# Antibody Fv mutants against a Bacteroidota DUF2007 domain-containing protein

Target: MENDWVKIFEYADEVKCEMARQLLEDDDIESVVLNKKDRAYGFGELELYVMRDKVILAKQILKEFKP

Starting Fv, numbered sequentially along each chain: VH: QVQLQESGPGLVKPSETLSLTCTVSGGSDSNVLIEYGWIRQPPGKGLEWIGSIRLTGRTNYNPSLKSRVTISVDTSKNQFSLKMNSMTAADTAVYYCARLDYIFGLLRNRKKQKYFAYWGQGTLVTVSS VL: QSALTQPPSVSGAPGQRVAISCTGSSAVNLEKYDVHWYQQLPRTAPKLLIYGSSERPSGVPDRFSGSQSGTSASLVITGLQPEDEADYFCQSYGSNPKVLVFGTGTKVTVL

Here is the predicted structure of the unmutated complex.
């Protein structure tokens, strides 16, 4: 099976995105943030990615995260 | 209103396996962020973390005990358990179960910090020949 | 493995101020991680007293305060009362941030 990066959440707030990343790290789930915000106007979001084989667990973890 | 209660034998013979269960009431459910732990305290001495388990099944153990310890969780019974092999007199202690909570700390980068928010009453385990 | 050192005991008269230090060795990184504190009254389980270096849970009097700087943390009790006679433990991470460690413990005696 191909194991690739999958977007699981988007965050407007950089602090909330980092908190989500740390929750995933606590369960040994590696994540990557892609910043899609426009430098000039701040439109867009931070996109959080995990490997495909971790998507289900990562979504379970972040479902309970309520910053 | 989370309550934890340890159960198990108070006396264990040397070289045998300790088996303890902690029953959780007042808030245990399917939240995968929930984490439980075991701590022990020899009589008149300090606290030693044994290990912890998240409802995801992820465990962390004290490196000094890891070779002898297994922690497991049974969500259908709202219980988690400790097994510790090869008990010796040095393992005589009060054993506590606890629920951990977390914060993102005050320091730069707001690192996740874990602490023991709720404790059971403790159960004395004596290892006696 | 314990890498958080506390004085074995401190004492004070009622109404006085006592302070308990919690000092990290090279095996802990108190510059990155907060310290949490527990009170253990005689023959009882420990109870959370301070978390996140300085936060008090509901029901903990404001005469208990915590602070942290460099490689050291401190718990201060002002207006010392007889019921404060207990053992106090700090807690943080070890050198591996997946390992939790307790301090060596401090007995507070009210004279």
């Amino acid at each position: 099976m191909e194991n690739d990066w999958v977007k699981i959440f988007e965050y407007a707030d950089e602090v909330k995105c980092e908190m989500a990343r740390q929750l995933l790290e606590d369960d040994d789930i590696e994540s990557v943030v892609l910043n899609k915000k426009d430098r000039a106007y701040g439109f867009g979001e931070l996109e959080l990615y995990v490997m495909r084989d971790k998507v289900i667990l990562a979504k379970q973890i972040l479902k309970e995260f309520k910053p | 209103q989370v309550q934890l209660q340890e159960s198990g034998p108070g006396l264990v013979k040397p070289s045998e396996t300790l088996s303890l269960t902690c029953t959780v009431s007042g808030g245990s459910d399917s939240n995968v962020l929930i984490e439980y732990g075991w701590i022990r305290q020899p009589p008149g001495k300090g606290l030693e973390w044994i290990g912890s388990i998240r409802l995801t099944g992820r465990t962390n153990y004290n490196p000094s005990l890891k070779s002898r310890v297994t922690i497991s969780v049974d969500t259908s019974k709202n219980q988690f358990s400790l097994k510790m092999n090869s008990m010796t007199a040095a393992d005589t202690a009060v054993y506590y179960c606890a629920r951990l909570d977390y914060i993102f700390g005050l320091l730069r980068n707001r690192k996740k910090q874990k602490y023991f928010a709720y404790w059971g009453q403790g159960t004395l385990v004596t290892v006696s020949s | 493995q314990s890498a958080l050192t506390q004085p074995p005991s401190v004492s004070g008269a009622p109404g006085q101020r006592v302070a308990i230090s919690c000092t990290g060795s090279s095996a802990v990184n108190l510059e990155k991680y907060d310290v949490h504190w527990y009170q253990q009254l005689p023959r009882t389980a420990p109870k959370l007293l301070i978390y996140g270096s300085s936060e008090r849970p509901s029901g903990v009097p404001d005469r208990f305060s915590g602070s942290q700087s460099g490689t050291s943390a401190s718990l201060v009790i002002t207006g010392l009362q007889p019921e404060d006679e207990a053992d106090y433990f700090c807690q943080s991470y070890g050198s591996n941030p997946k390992v939790l460690v307790f301090g060596t413990g401090t007995k507070v005696t009210v004279l």

All structures and binding outcomes here are computed, and none has been checked by experiment.

## The heavy loops at Asp27 and Glu64

The first mutant has phenylalanine in place of heavy Leu33, serine in place of heavy Arg54 and glycine in place of heavy Phe104. One would expect it to bind far more weakly than the starting design. Leu33 originally rests against target Glu64, Arg54 forms salt bridges with target Asp26 and Asp27, and Phe104 lies on target Met19, Gln22 and Leu23. The mutant has no reliable pose, perhaps because it gives up charge pairing and hydrophobic packing together.

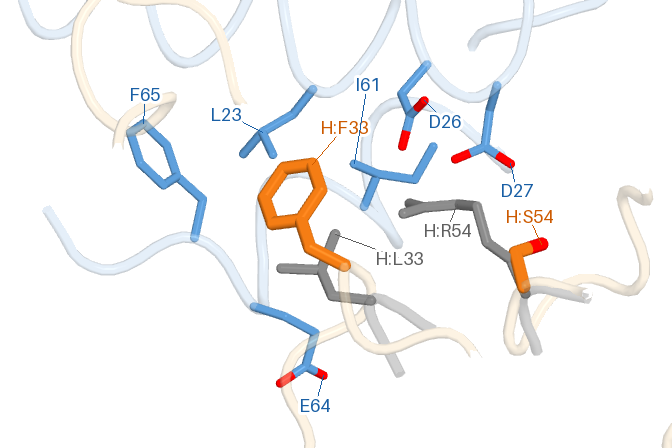
Heavy Leu33 to phenylalanine and Arg54 to serine, laid onto the earlier pose near target Asp26, Asp27 and Glu64, with old side chains gray, new ones orange and target residues blue. Dashes in these pictures mark polar contacts in a single prediction; some don't hold up in repeat predictions, and the text doesn't count them.

Introduced together, serine in place of heavy Asn31 and asparagine in place of both heavy Thr56 and Arg58 are a predicted improvement for binding. Ser31 adds a hydrogen bond to target Glu64. Asn56 keeps the hydrogen bond to target Asp27, and Asn58 trades a salt bridge with target Asp28 for its own bond to Asp27. Short hydrogen-bond donors may suit these carboxylates, though no single mutation can be credited. This mutant becomes the running best.

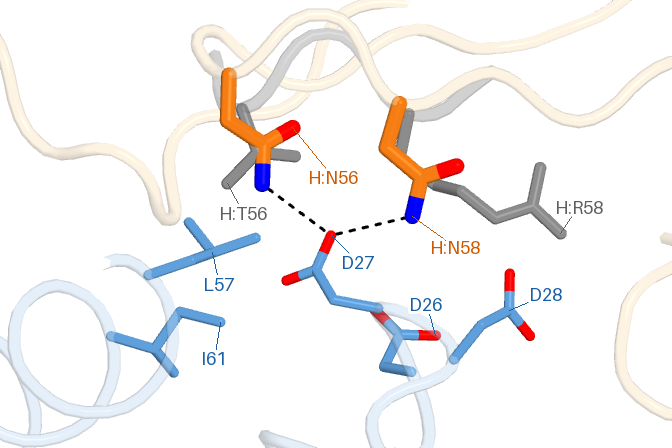
Asparagines replacing heavy Thr56 and Arg58, near target Asp26, Asp27 and Asp28.

With phenylalanine in place of heavy Ser31, predicted binding worsens. Serine both touches and hydrogen-bonds target Glu64, whereas phenylalanine bonds to it only through the backbone. Neighboring heavy residues pick up contacts with Glu64, but heavy Val32 leaves target Gln60. A bulky nonpolar ring seems a poor partner for this acid.

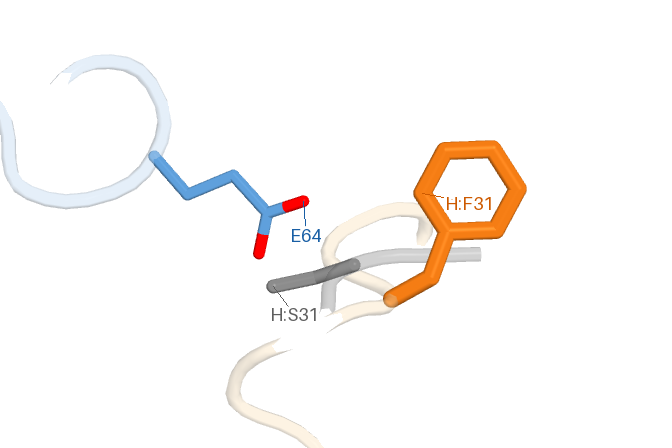
Heavy Ser31 to phenylalanine, beside target Glu64.

## CDR-H3 and its neighbors along the Val15–Asp26 stretch

Per the model, tyrosine in place of heavy Arg110 moves binding upward. Arginine lies against target Val15 and Glu18; tyrosine keeps both and reaches Met19, while heavy Asn109 gains a hydrogen bond to Glu18. The ring probably covers this partly hydrophobic helix face better, outweighing some packing lost elsewhere. Tyr110 joins the running best.

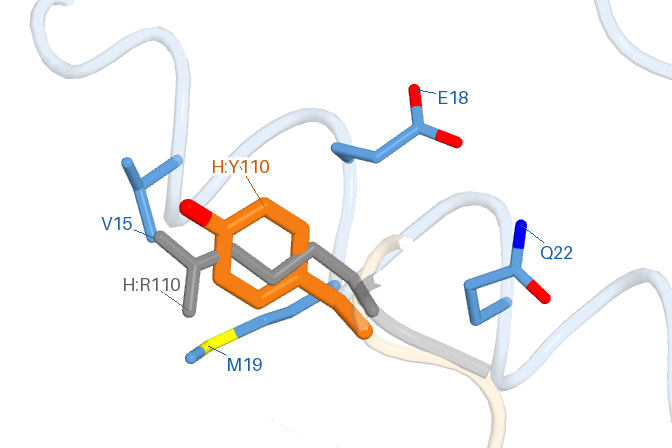
Heavy Arg110 to tyrosine, with target Val15, Glu18, Met19 and Gln22.

Versus the running best, a mutant with histidine in place of heavy Asn58, leucine in place of heavy Lys112 and asparagine in place of light Lys98 is predicted to be much the weaker binder. His58 bonds to the backbone of target Asp26 rather than to Asp27. Leu112 still touches target Leu23 and Asp26 but cannot form lysine's salt bridge to Asp26, and light Asn98 loses the one to target Asp28. Removing positive charges from an acidic patch is a likely cause.

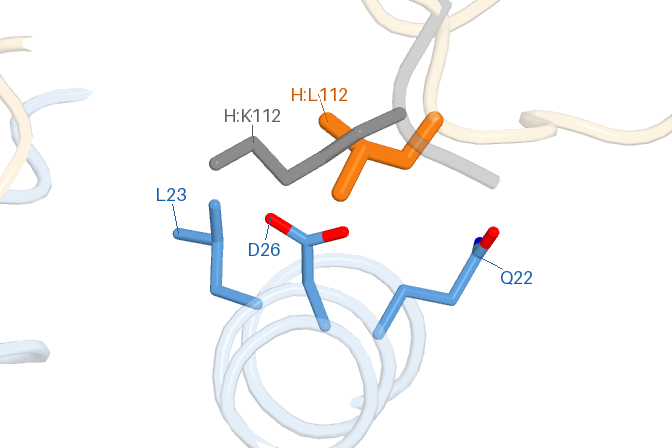
Heavy Lys112 to leucine, with target Gln22, Leu23 and Asp26.

With lysine in place of heavy Arg54, leucine in place of heavy Phe104 and glycine in place of heavy Lys114, one would expect far weaker binding. In the running best, Arg54 and Lys114 both pair with target Asp26, and Phe104 spans target Met19, Leu23 and Phe65. No dependable pose emerges, so even the two conservative mutations may carry a cost alongside the lost charge.

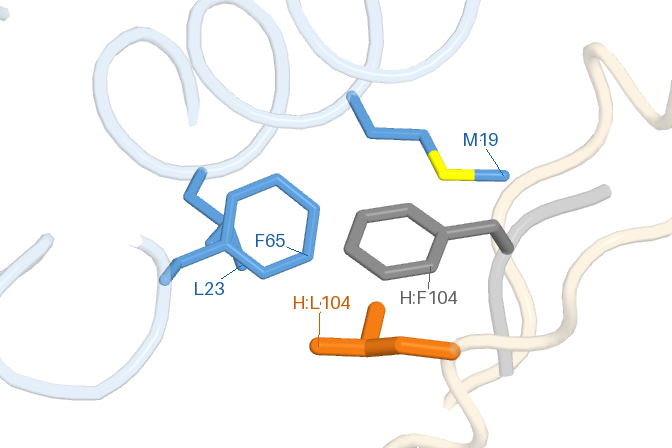
Heavy Phe104 to leucine, laid onto the earlier pose with target Met19, Leu23 and Phe65.

Phenylalanine in place of both heavy Arg54 and Tyr110, with isoleucine in place of heavy Lys112, is a large predicted setback. The Fv docks differently: Phe54 meets target Leu23, Ile112 meets target Met19 and Gln22, and Phe110 trades its packing for a backbone hydrogen bond to Gln22. The salt bridges that positions 54 and 112 give up may be what holds the original orientation.

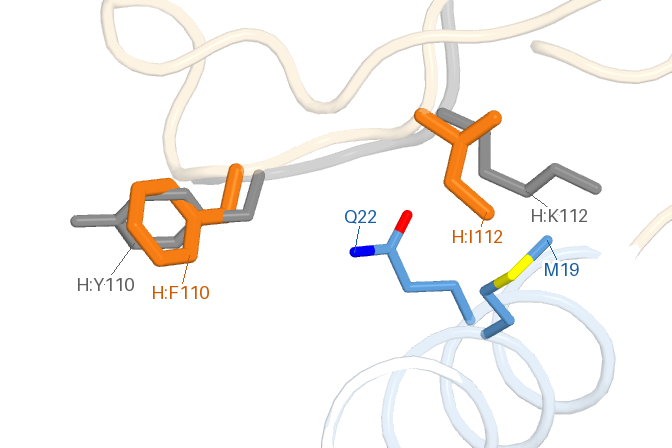
Heavy Lys112 to isoleucine and Tyr110 to phenylalanine near target Met19 and Gln22, with the old binder laid onto the new pose.

When glycine in place of heavy Lys112 is the only mutation, predicted binding worsens sharply. Lysine lays its nonpolar stem on target Leu23 and its charge on Asp26, while glycine merely grazes target Gln22. Heavy Arg54 and Asn109 also lose hydrogen bonds. This isolates the value of Lys112, although glycine's flexibility may add to the damage.

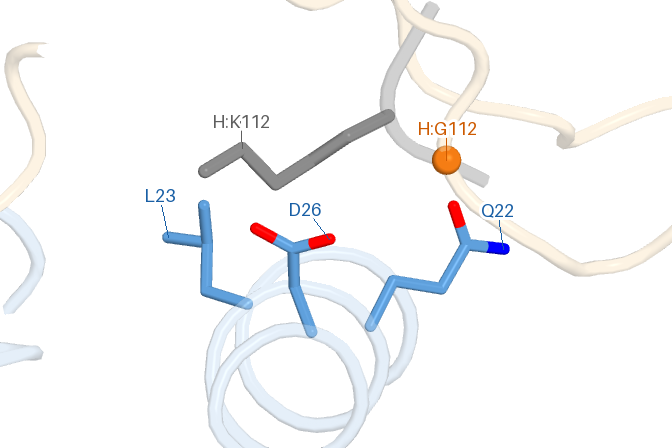
Heavy Lys112 to glycine, with target Gln22, Leu23 and Asp26.

## CDR-H1 at Gln60 and Ile61

In the model, methionine in place of heavy Val32 moves binding neither up nor down to any clear degree. Valine touches target Gln60 and Ile61, and methionine only Gln60. Heavy Leu33 gains target Leu23, while heavy Asp29 comes near the like-charged target Glu64. Gains and losses appear to cancel, and the running best keeps valine.

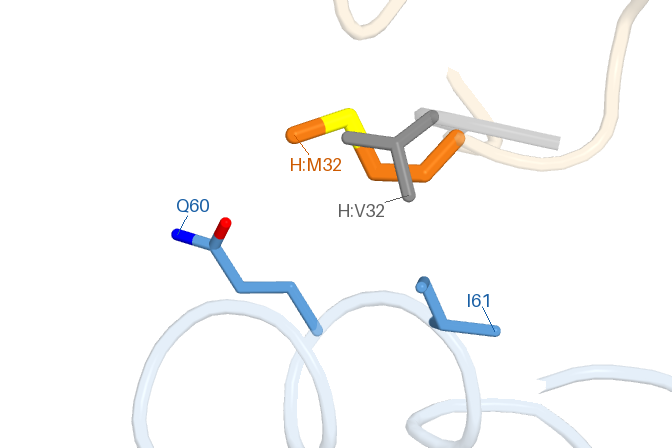
Heavy Val32 to methionine, with target Gln60 and Ile61.

## The heavy loops around Leu23 and Asp27

Versus the running best, a mutant with tryptophan in place of both heavy Arg54 and Tyr102 and aspartate in place of heavy Lys112 is probably a far weaker binder. It has no convincing pose. Asp112 would face target Asp26 with a like charge, Trp54 cannot form arginine's salt bridges, and Trp102 may crowd target Leu23, where tyrosine sits.

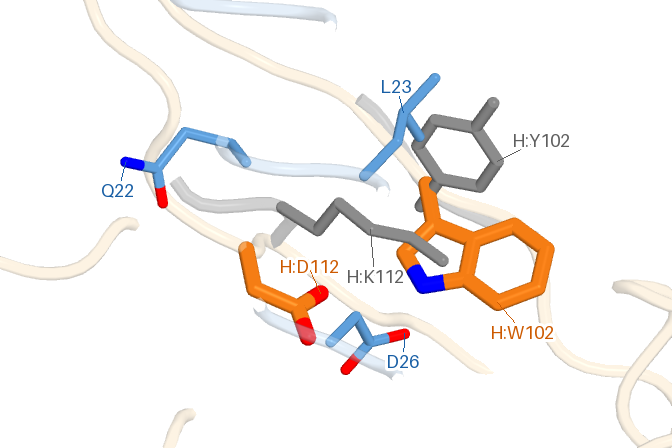
Heavy Lys112 to aspartate and Tyr102 to tryptophan, laid onto the earlier pose with target Gln22, Leu23 and Asp26.

One would expect glycine in place of both heavy Asn58 and Tyr102, plus phenylalanine in place of heavy Leu106, to weaken binding greatly. The glycines remove the side chains that bond to target Asp27 and cover target Leu23. Leu106 only brushes target Met19, and with the pose uncertain there is no sign that a ring there compensates.

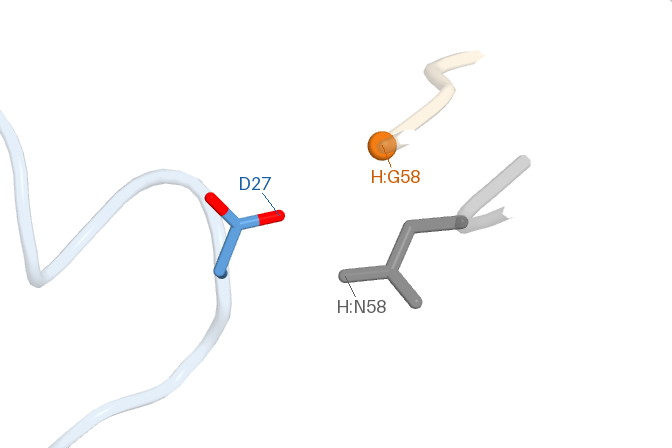
Heavy Asn58 to glycine, beside target Asp27.

Introduced into this binder, lysine in place of heavy Arg54, tryptophan in place of heavy Asn56 and leucine in place of heavy Tyr102 are a predicted setback. Lys54 retains the salt bridges to target Asp26 and Asp27, but not arginine's packing on Asp26 or its bond to that backbone. Trp56 exchanges the Asp27 hydrogen bond for contact with target Leu57, and Leu102 still reaches target Leu23. Lost hydrogen bonds, including that of heavy Asn109 to target Glu18, may explain the decline.

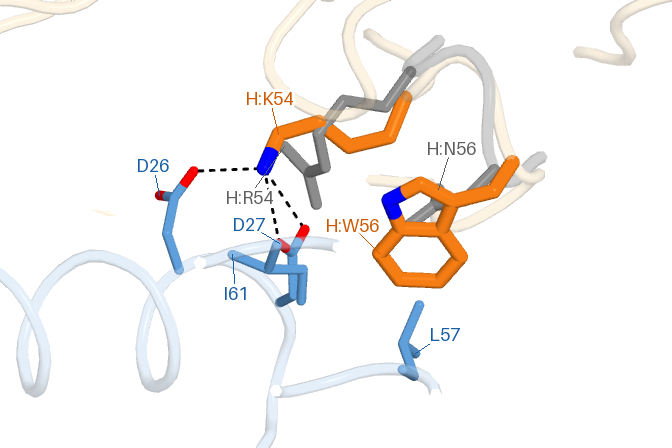
Heavy Arg54 to lysine and Asn56 to tryptophan, with target Asp26, Asp27, Leu57 and Ile61.

With isoleucine in place of heavy Asn58, tyrosine in place of heavy Phe104 and glutamate in place of heavy Asn109, computed binding worsens greatly. The pose is unresolved, so causes are conjecture. Isoleucine's side chain cannot hydrogen-bond target Asp27, tyrosine brings a hydroxyl to a hydrophobic patch, and glutamate could repel target Glu18, asparagine's partner.

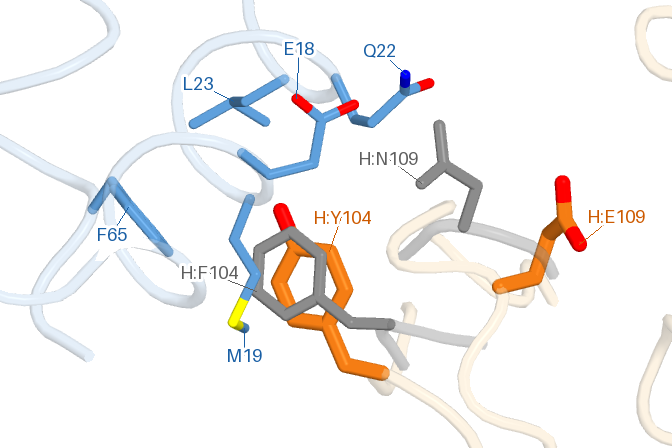
Heavy Phe104 to tyrosine and Asn109 to glutamate, with target Glu18, Met19, Leu23 and Phe65.

Per the model, arginine in place of heavy Asn56, glutamate in place of heavy Leu106 and proline in place of heavy Asn109 move binding far downward. Again the Fv finds no settled position. Proline cannot donate a hydrogen bond to target Glu18 and may distort CDR-H3, while Glu106 adds negative charge near an acidic surface. Arg56 could in principle pair with target Asp27 but does not rescue the combination.

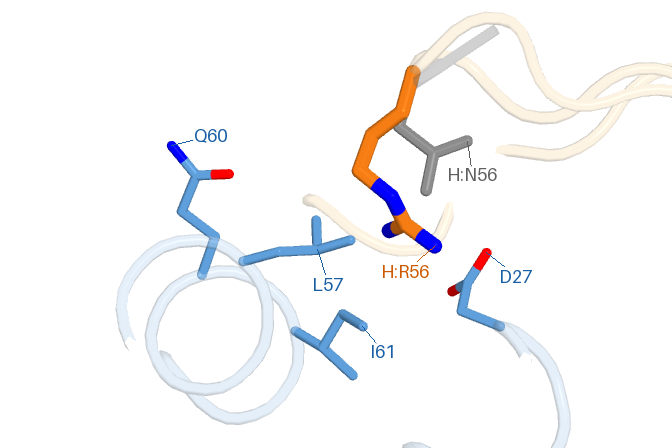
Heavy Asn56 to arginine, laid onto the earlier pose with target Asp27, Leu57, Gln60 and Ile61.

## CDR-H1 and CDR-H2 along the Leu57–Ile61 helix

Versus the running best, a mutant with alanine in place of heavy Val32 and valine in place of both heavy Leu33 and Asn58 is predicted to be much weaker. Ala32 leaves target Ile61 and scarcely reaches Gln60, although Val33 sits closer against Ile61 than leucine does. Val58 loses the hydrogen bond to target Asp27 and nearly all contact with it. Thinner coverage at both spots may be responsible.

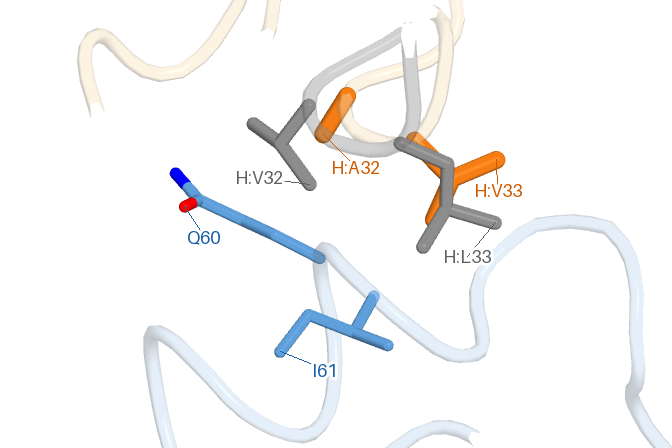
Heavy Val32 to alanine and Leu33 to valine, with target Gln60 and Ile61.

With methionine in place of heavy Val32, threonine in place of heavy Asn56 and phenylalanine in place of heavy Tyr102, one would expect tighter binding. Thr56, the starting residue restored, keeps the hydrogen bond to target Asp27 and adds packing against it, Leu57 and Ile61. Met32 holds target Gln60 and Ile61, and Phe102 stays on target Leu23, now joined by heavy Leu33. Heavy Asn58 rests on Asp27 without its hydrogen bond. Broader packing plausibly explains the gain; Met32 alone is about neutral, and the other two mutations are not tested singly. All three are kept.

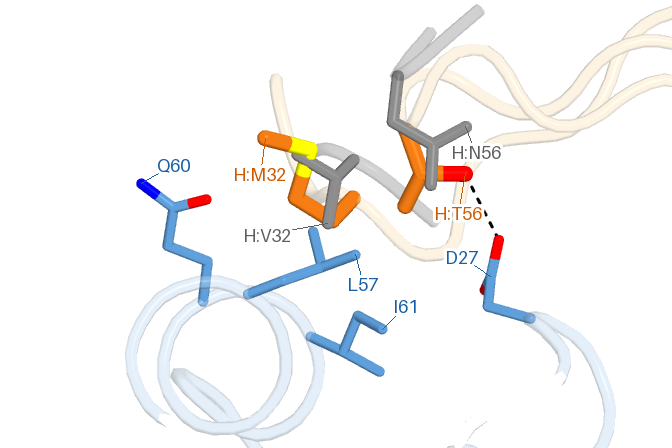
Heavy Asn56 to threonine and Val32 to methionine, with target Asp27, Leu57, Gln60 and Ile61.

## The whole interface

This last mutant is the best overall, with a confidently modelled interface and far better predicted binding than the start. It differs from the start at heavy Ser31, Met32, Asn58, Phe102 and Tyr110.

Final Fv: VH: QVQLQESGPGLVKPSETLSLTCTVSGGSDSSMLIEYGWIRQPPGKGLEWIGSIRLTGNTNYNPSLKSRVTISVDTSKNQFSLKMNSMTAADTAVYYCARLDFIFGLLRNYKKQKYFAYWGQGTLVTVSS VL: QSALTQPPSVSGAPGQRVAISCTGSSAVNLEKYDVHWYQQLPRTAPKLLIYGSSERPSGVPDRFSGSQSGTSASLVITGLQPEDEADYFCQSYGSNPKVLVFGTGTKVTVL

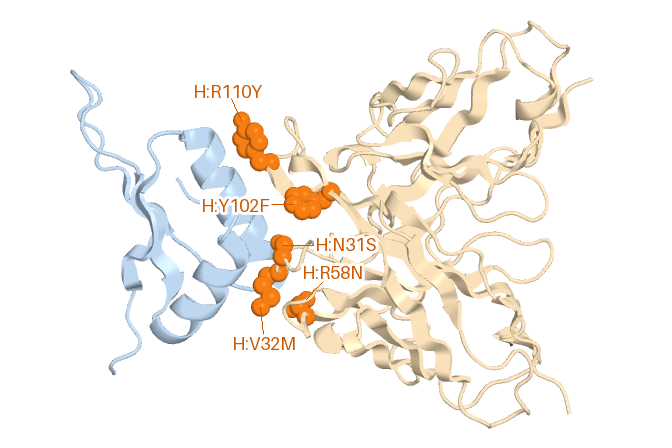
The final complex, with the target pale blue, the binder pale orange and side chains that differ from the start as orange spheres.

The predictions favor positive charge facing the target's Glu25–Asp28 acids, supplied by heavy Arg54, Lys111, Lys112 and Lys114 and light Lys98. The evidence is most direct for Lys112. Every mutant lacking Arg54 also fares worse, though each carries other mutations.

They also favor aromatic rings on the neighboring hydrophobic surface: heavy Tyr110 over target Val15 and Met19, Phe104 over Met19, Leu23 and Phe65, and Phe102 on Leu23. Around the edges, the favored design has small polar residues at heavy 31, 56, 58 and 109, with Thr56 bonding to target Asp27 and Asn109 to Glu18. Valine or methionine at heavy 32 covers target Gln60 and Ile61.

The predictions argue against a bulky ring at heavy 31 and against losing the lysine at heavy 112. Less directly, from combined mutations, they discourage new acids in CDR-H3, nonpolar residues at heavy 58 and glycine in place of the contacting rings.